Scientist: How does a small protein grip helices where greasy side chains lie among charged and polar ones? That is the problem at this site on the DNA replication complex GINS protein PSF1 from Xenopus laevis.

The target is: MFCEKAIELIRELQRASDGQLPAFNEDGIRQILEEMKALYEQNQADVNEAKTEGRSDLIPTIKFRHCCLLRNRRCIVAYLYDRLLRIRALRWEYGSVLPSALRFHMSTEEMDWFNQYKRSLATYMRSLGGEEGLDITQDMKPPKSLYIEVRCLRDYGEFEIDDGTTILLKKNSQHFLPRWKCEQLIRQGVLEHVLS

The starting 94-residue minibinder is: GDEEELDRYEQDLAITKLIFNPEAGGHYLGTKMLELRIGAFSGELSKEEMEEKVDEMLSFVNENTDVPVTKEQFKEFLKDWFPDGSESLQEFLS

Predicted structure:
Amino acid sequence: MFCEKAIELIRELQRASDGQLPAFNEDGIRQILEEMKALYEQNQADVNEAKTEGRSDLIPTIKFRHCCLLRNRRCIVAYLYDRLLRIRALRWEYGSVLPSALRFHMSTEEMDWFNQYKRSLATYMRSLGGEEGLDITQDMKPPKSLYIEVRCLRDYGEFEIDDGTTILLKKNSQHFLPRWKCEQLIRQGVLEHVLS
Amino acid sequence: GDEEELDRYEQDLAITKLIFNPEAGGHYLGTKMLELRIGAFSGELSKEEMEEKVDEMLSFVNENTDVPVTKEQFKEFLKDWFPDGSESLQEFLS
């Protein structure tokens, strides 16, 4: 009865395959927040009465509503967090620019977070090189131990490795790539690390 | 006892109202909680940096509610927020 919308929200996300981002369910979130508002207003009143009037008989009802609030809260957080993880993973799959179809599925807040994430990463990378960071980064290649040799296990398509630089990932092709660029694709079974 | 249990409910209600009220700064607190979880999961935050974020959030909570919250109580609240997620965050909050 309580929390049915929250459970449906989670089921919607679980039905989506890995790498898919369903449209943000704004109506579902709104309905859950309205349920939560009713619950915490009722609990606030009852907690106040239990404390001021010595009404310990209210505690079981307060506990029940508290459990409902916890369940709704956990579902909202899980929904939002899982979506942000999917958005972050898609950044690594598609590079710095997400396809328009994917952006249509994102909330305004998710887009703002994504844009802040992109700027924070760029700022961090610049800070590693100090005042001469861009020149040093271009001249200072990572040690070869930070590059790995990988083999494509299946056709993937174009993959961006640097600012505007792309390579074609075809089945059985081999590449010498930065480890941090390969990590997600290795996890997904697109690339394998060639140990020599 | 009952009084301690009611105090815990009161604290949780105050924090919950703050998080879900944009006019009371819910965007700030929610954003900071998310940054903590992502940073702990990615390993980008040291233990000291996680403590700093918890202290920052705790200060915001105590500045914006009438219900006093200790650091231990706030960490327990955070466990309930992230029950399924970050092993490093759960170890930190223990």

Colleague: It has to cover nonpolar surface without stranding polar groups. All structures and binding changes here are computed predictions, not observations.

Scientist: The start is our current lead. Its Asp12 touches target His66 and forms a salt bridge with Arg73, while its Arg37 lies against target Tyr81. Would Asp12Leu with Arg37Ser hurt binding?

Colleague: Yes, it's predicted to hurt. Leu12 only grazes His66, Ser37 has no lasting contact, and the binder shifts. The lost salt bridge may matter, but either edit could be responsible.

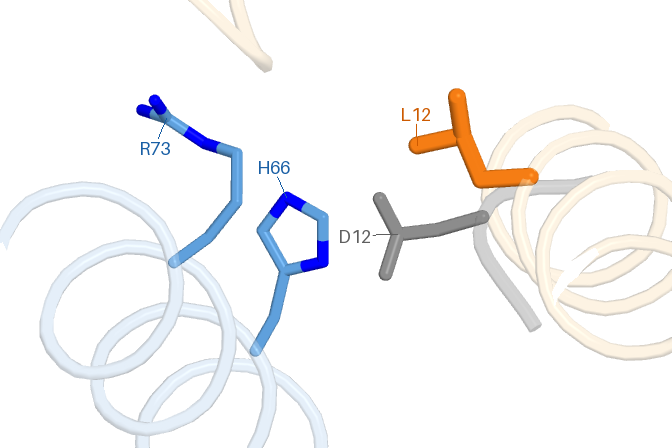
Asp12Leu, with the old side chain gray, the new one orange, and target His66 and Arg73 blue. Each close-up shows one of several predicted models, with close polar atoms joined by dashes; some don't hold up in repeat predictions, and the text doesn't count them.

Scientist: Binder Leu13, in helix 1, touches target Tyr40 and Asn43. Should I expect Leu13Met to leave binding intact, or change it?

Colleague: Expect a change for the worse. Met13 keeps only Tyr40, and the binder moves, losing its hydrogen bond to target Ser56. The longer side chain may fit this spot poorly.

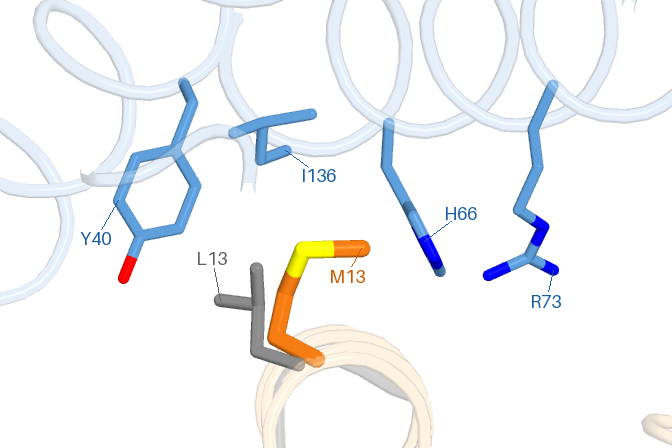
Leu13Met near target Tyr40, His66 and Arg73, with the old binder overlaid on the new pose.

Scientist: Binder Tyr9 rests against target Ile62, Lys63 and His66. Does binding rise after Tyr9Val?

Colleague: No, it's predicted to fall. Val9 reaches only His66, probably because it is too short to span the surface the ring covers.

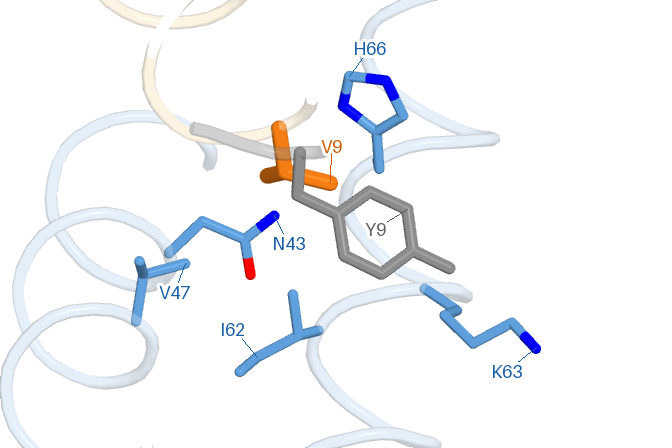
Tyr9Val with target Ile62, Lys63 and His66.

Scientist: Binder Phe41, in helix 2, has no consistent target contact. Does binding go down after Phe41Asp?

Colleague: No, it should stay level. Asp41 hydrogen-bonds to target Tyr81 and, through its backbone, to Tyr147, yet these contacts bring no clear gain. The start remains the current lead.

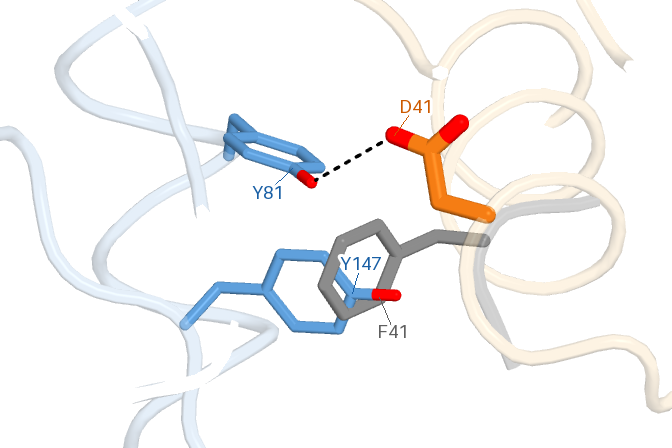
Phe41Asp near target Tyr81 and Tyr147, with the old binder overlaid on the new pose.

Scientist: Binder Asp7 forms a salt bridge with target Lys51, and binder Lys17 leans on target Tyr40. What's the verdict on Asp7Glu with Lys17Glu?

Colleague: Unfavourable, with weaker predicted binding. Glu7 loses the bridge, Glu17 still touches Tyr40, and the pose changes. The charge reversal at 17 may contribute, but this variant doesn't isolate it.

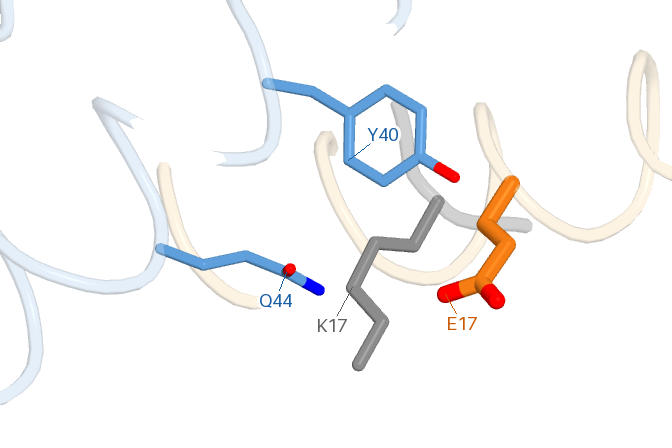
Lys17Glu with target Tyr40 and Gln44.

Scientist: Binder Ile38, in helix 2, just brushes target Tyr81 and Arg88. Binder Trp81, in helix 4, contacts target Arg73 and Val77. Would Ile38Met with Trp81Leu hurt?

Colleague: No, it's predicted to help greatly, and this variant becomes the current lead. Met38 nestles among target Tyr81, Leu84, Leu85, Arg88 and Trp113, while Leu81 keeps the tryptophan's partners. Flexible methionine plausibly fills that largely nonpolar patch, though the credit belongs to the pair.

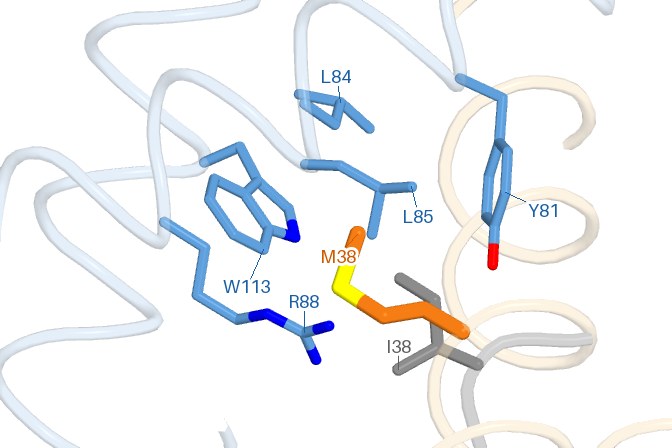
Ile38Met with target Tyr81, Leu84, Leu85, Arg88 and Trp113.

Scientist: Binder Ile19, in helix 1, has no regular partner on the target. Does Ile19Met leave binding intact, or change it?

Colleague: It should leave it intact. Met19 reaches target Arg73, but the binder shifts and its Phe20 loses that same residue, so perhaps one contact just replaces another. The edit isn't kept.

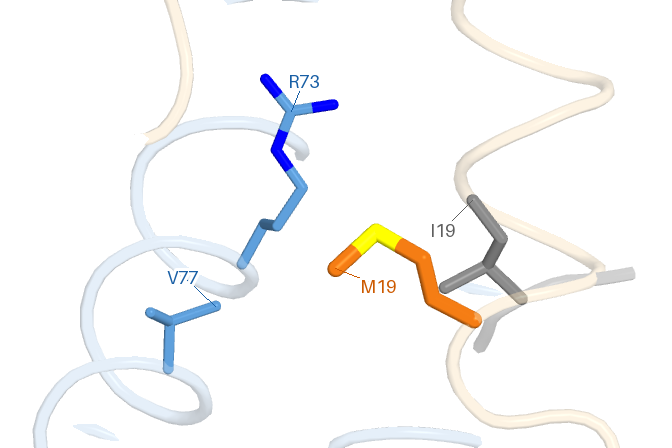
Ile19Met with target Arg73 and Val77.

Scientist: Back to binder Asp7 and its salt bridge with target Lys51. Does binding rise after Asp7Gln?

Colleague: No, predicted binding stays flat, and the current lead stands. Gln7 makes no stable contact, which suggests the bridge is dispensable, perhaps because binder Glu10 also pairs with Lys51.

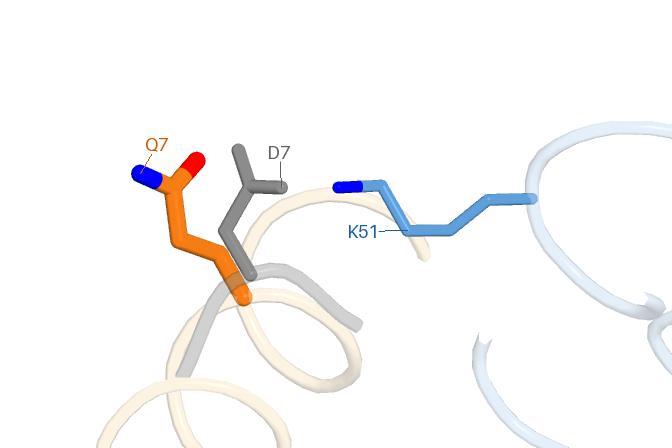
Asp7Gln with target Lys51.

Scientist: Take that Glu10, bridged to target Lys51, and binder Lys17, against target Tyr40. Does binding drop after Glu10Gln with Lys17Ser?

Colleague: Yes, it's expected to drop. Gln10 hydrogen-bonds to target Asn48 and Lys51, and Ser17 still meets Tyr40. Neutral hydrogen bonds may not replace a charge pair. However, both variants that replace Lys17 fare worse, so that loss could matter too.

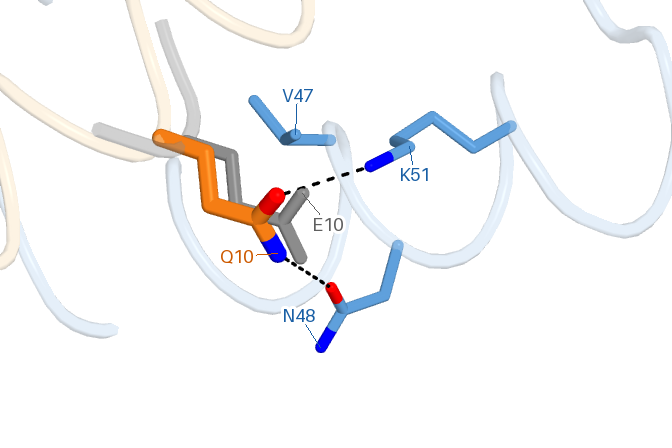
Glu10Gln with target Val47, Asn48 and Lys51.

Scientist: Binder Phe20 sits among target Leu33, Met36, Arg73 and Ile76, and binder Phe77, in helix 4, also touches Arg73. What's the verdict on Phe20Trp with Phe77Trp?

Colleague: Very unfavourable, with much weaker predicted binding. The binder repositions, Trp20 lies against target Phe24, Glu26, Ile29 and Leu33, and Trp77 hardly reaches Arg73. One or both larger rings probably don't fit the original space.

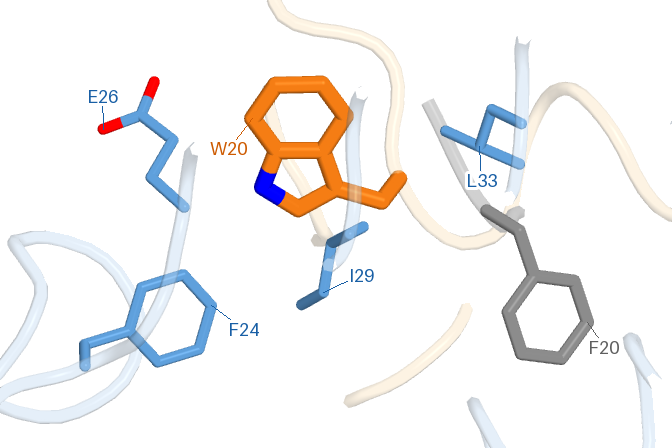
Phe20Trp near target Phe24, Glu26, Ile29 and Leu33, with the old binder overlaid on the new pose.

Scientist: In the current lead, Leu13 touches target Tyr40, Asn43 and Gln44. Would Leu13Asn hurt?

Colleague: No, the prediction shows no real effect, and leucine stays. Asn13 keeps contact with Tyr40 and hydrogen-bonds to its backbone. Asparagine is about as long as leucine, so length may matter more than greasiness here, although the methionine result comes from an earlier lead.

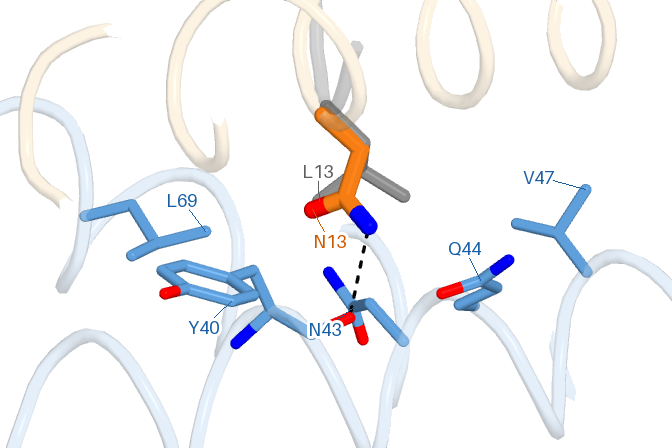
Leu13Asn with target Tyr40, Asn43 and Gln44.

Scientist: Binder Asp12 meets target His66 and pairs with Arg73, while binder Gly85, in a loop, has no lasting contact. Should Asp12Ser with Gly85Ser leave binding intact, or change it?

Colleague: Expect a large change for the worse. Ser12 offers Arg73 a hydrogen bond in place of the salt bridge, Ser85 finds no partner, and the binder shifts. Both variants lacking Asp12 suffer, which points to its charge, but replacing glycine could also strain the loop.

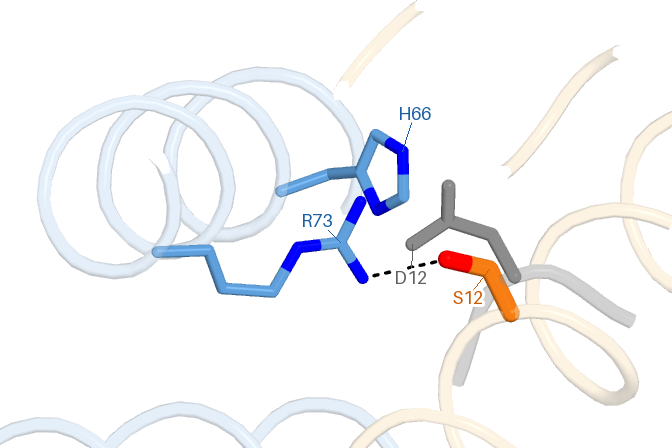
Asp12Ser with target His66 and Arg73.

Scientist: Binder Glu44 is a loop residue without a settled target contact. Does binding rise after Glu44Thr?

Colleague: No, it's predicted to stay flat. Thr44 doesn't engage the target either, which probably explains the indifference. The current lead is unchanged.

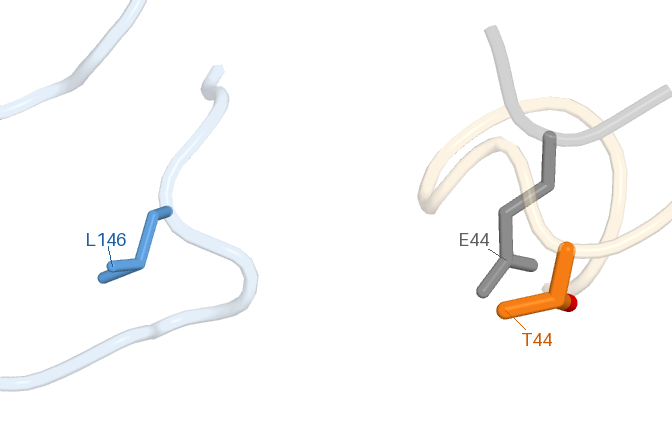
Glu44Thr with target Leu146.

Scientist: In the current lead, Phe41 skims target Tyr81 and Tyr147. Does binding go down with Phe41Asp in this setting?

Colleague: No, predicted binding goes up instead, making this the current lead. Asp41 hydrogen-bonds to Tyr81 and the pose adjusts. That bond also forms when the starting design gets this edit, without benefit, so the gain seems to depend on the background containing Met38 and Leu81.

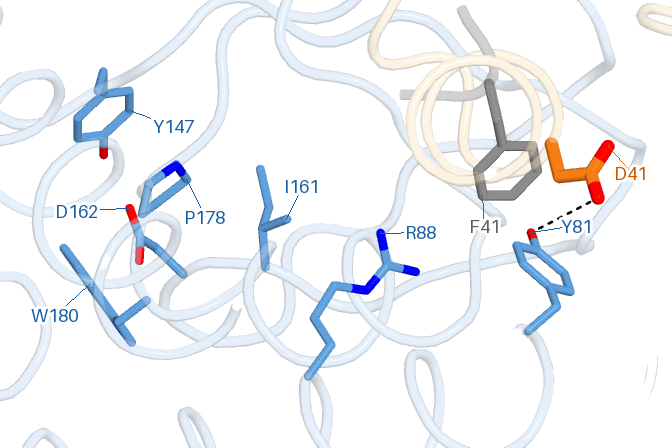
Phe41Asp with nearby target residues, including Tyr81, Arg88 and Tyr147.

Scientist: Binder Gly30, in helix 2, makes no persistent contact. What's the verdict on Gly30Ile?

Colleague: Mildly favourable: predicted binding improves slightly, and the edit joins the current lead. Ile30 lightly touches target Val77 and Leu80. It may add a little nonpolar cover, or steady the helix by replacing flexible glycine.

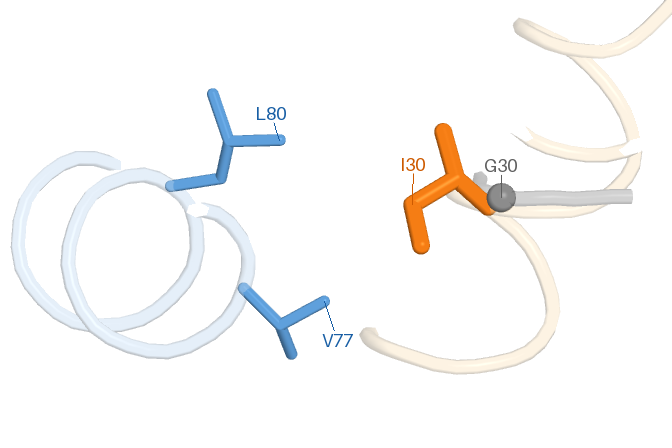
Gly30Ile with target Val77 and Leu80.

Scientist: Binder His27 rests on target Glu109, and the backbone of binder Asp80 hydrogen-bonds to target Arg74. Would His27Asn with Asp80Asn hurt?

Colleague: No, it's expected to make little difference, and neither edit is kept. Asn27 hydrogen-bonds to Glu109, and Asn80 retains the backbone bond, which presumably doesn't need a charged side chain.

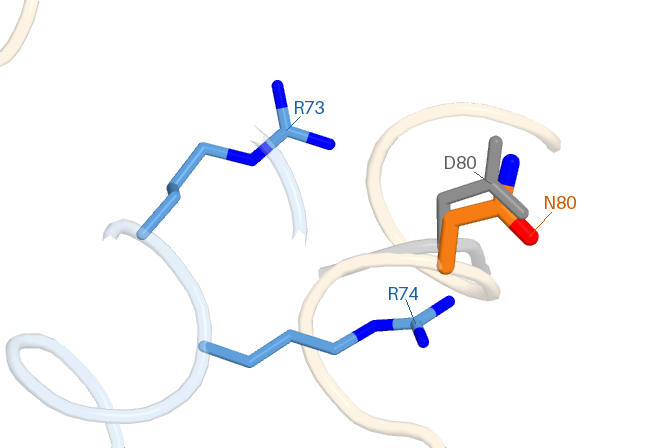
Asp80Asn with target Arg73 and Arg74.

Scientist: Binder Asp41 hydrogen-bonds to target Tyr81, and binder Leu81 contacts target Arg73 and Val77. Should Asp41Val with Leu81Val leave binding intact, or change it?

Colleague: Leave it intact, by the prediction, so the current lead holds. Val41 only grazes target Tyr81, and binder Val81 keeps just Arg73. The contacts don't explain why those losses are tolerated, and they caution against calling the Asp41 hydrogen bond essential.

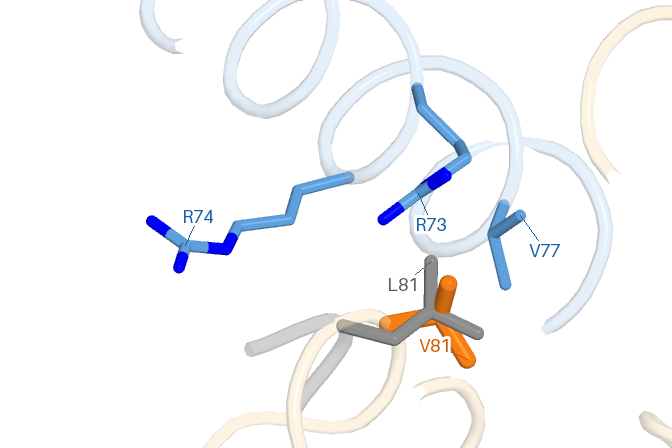
Leu81Val with target Arg73, Arg74 and Val77.

Scientist: Which design comes out best overall?

Colleague: The one carrying Gly30Ile, Ile38Met, Phe41Asp and Trp81Leu. It is predicted to bind far better than the start, with a confidently modelled interface.

Its sequence is: GDEEELDRYEQDLAITKLIFNPEAGGHYLITKMLELRMGADSGELSKEEMEEKVDEMLSFVNENTDVPVTKEQFKEFLKDLFPDGSESLQEFLS

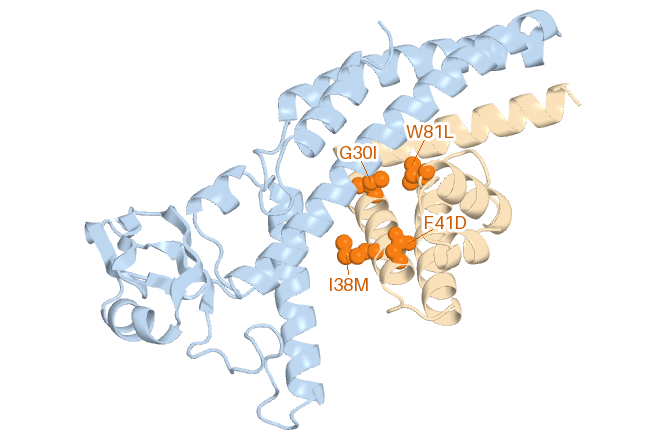
The final complex, with the target pale blue, the binder pale orange, and side chains that differ from the start as orange spheres.

Scientist: So what does this target want from a binder?

Colleague: Along binder helix 1, the predictions favor a broad ring at 9 across target Ile62, Lys63 and His66, and a side chain of leucine's length at 13 against target Tyr40. They also favor keeping the binder's Asp12 opposite target Arg73, its Glu10 opposite target Lys51, its Lys17 beside target Tyr40, and its Phe20 among target Leu33, Met36 and Ile76, though that evidence comes from paired edits.

The largest predicted gain comes with methionine at binder position 38, reaching the patch around target Leu84, Leu85 and Trp113, together with leucine at binder position 81. In that setting, aspartate at 41 helps and isoleucine at 30 adds a little. Binder positions 7, 19, 27, 44 and 80 each tolerate at least one substitution.

The predictions argue against shrinking 9 to valine, lengthening 13 to methionine, putting tryptophan at both 20 and 77, and the combinations that remove the charges at 10, 12 or 17. A new contact alone is no promise of stronger predicted binding, because the rest of the interface can move with it.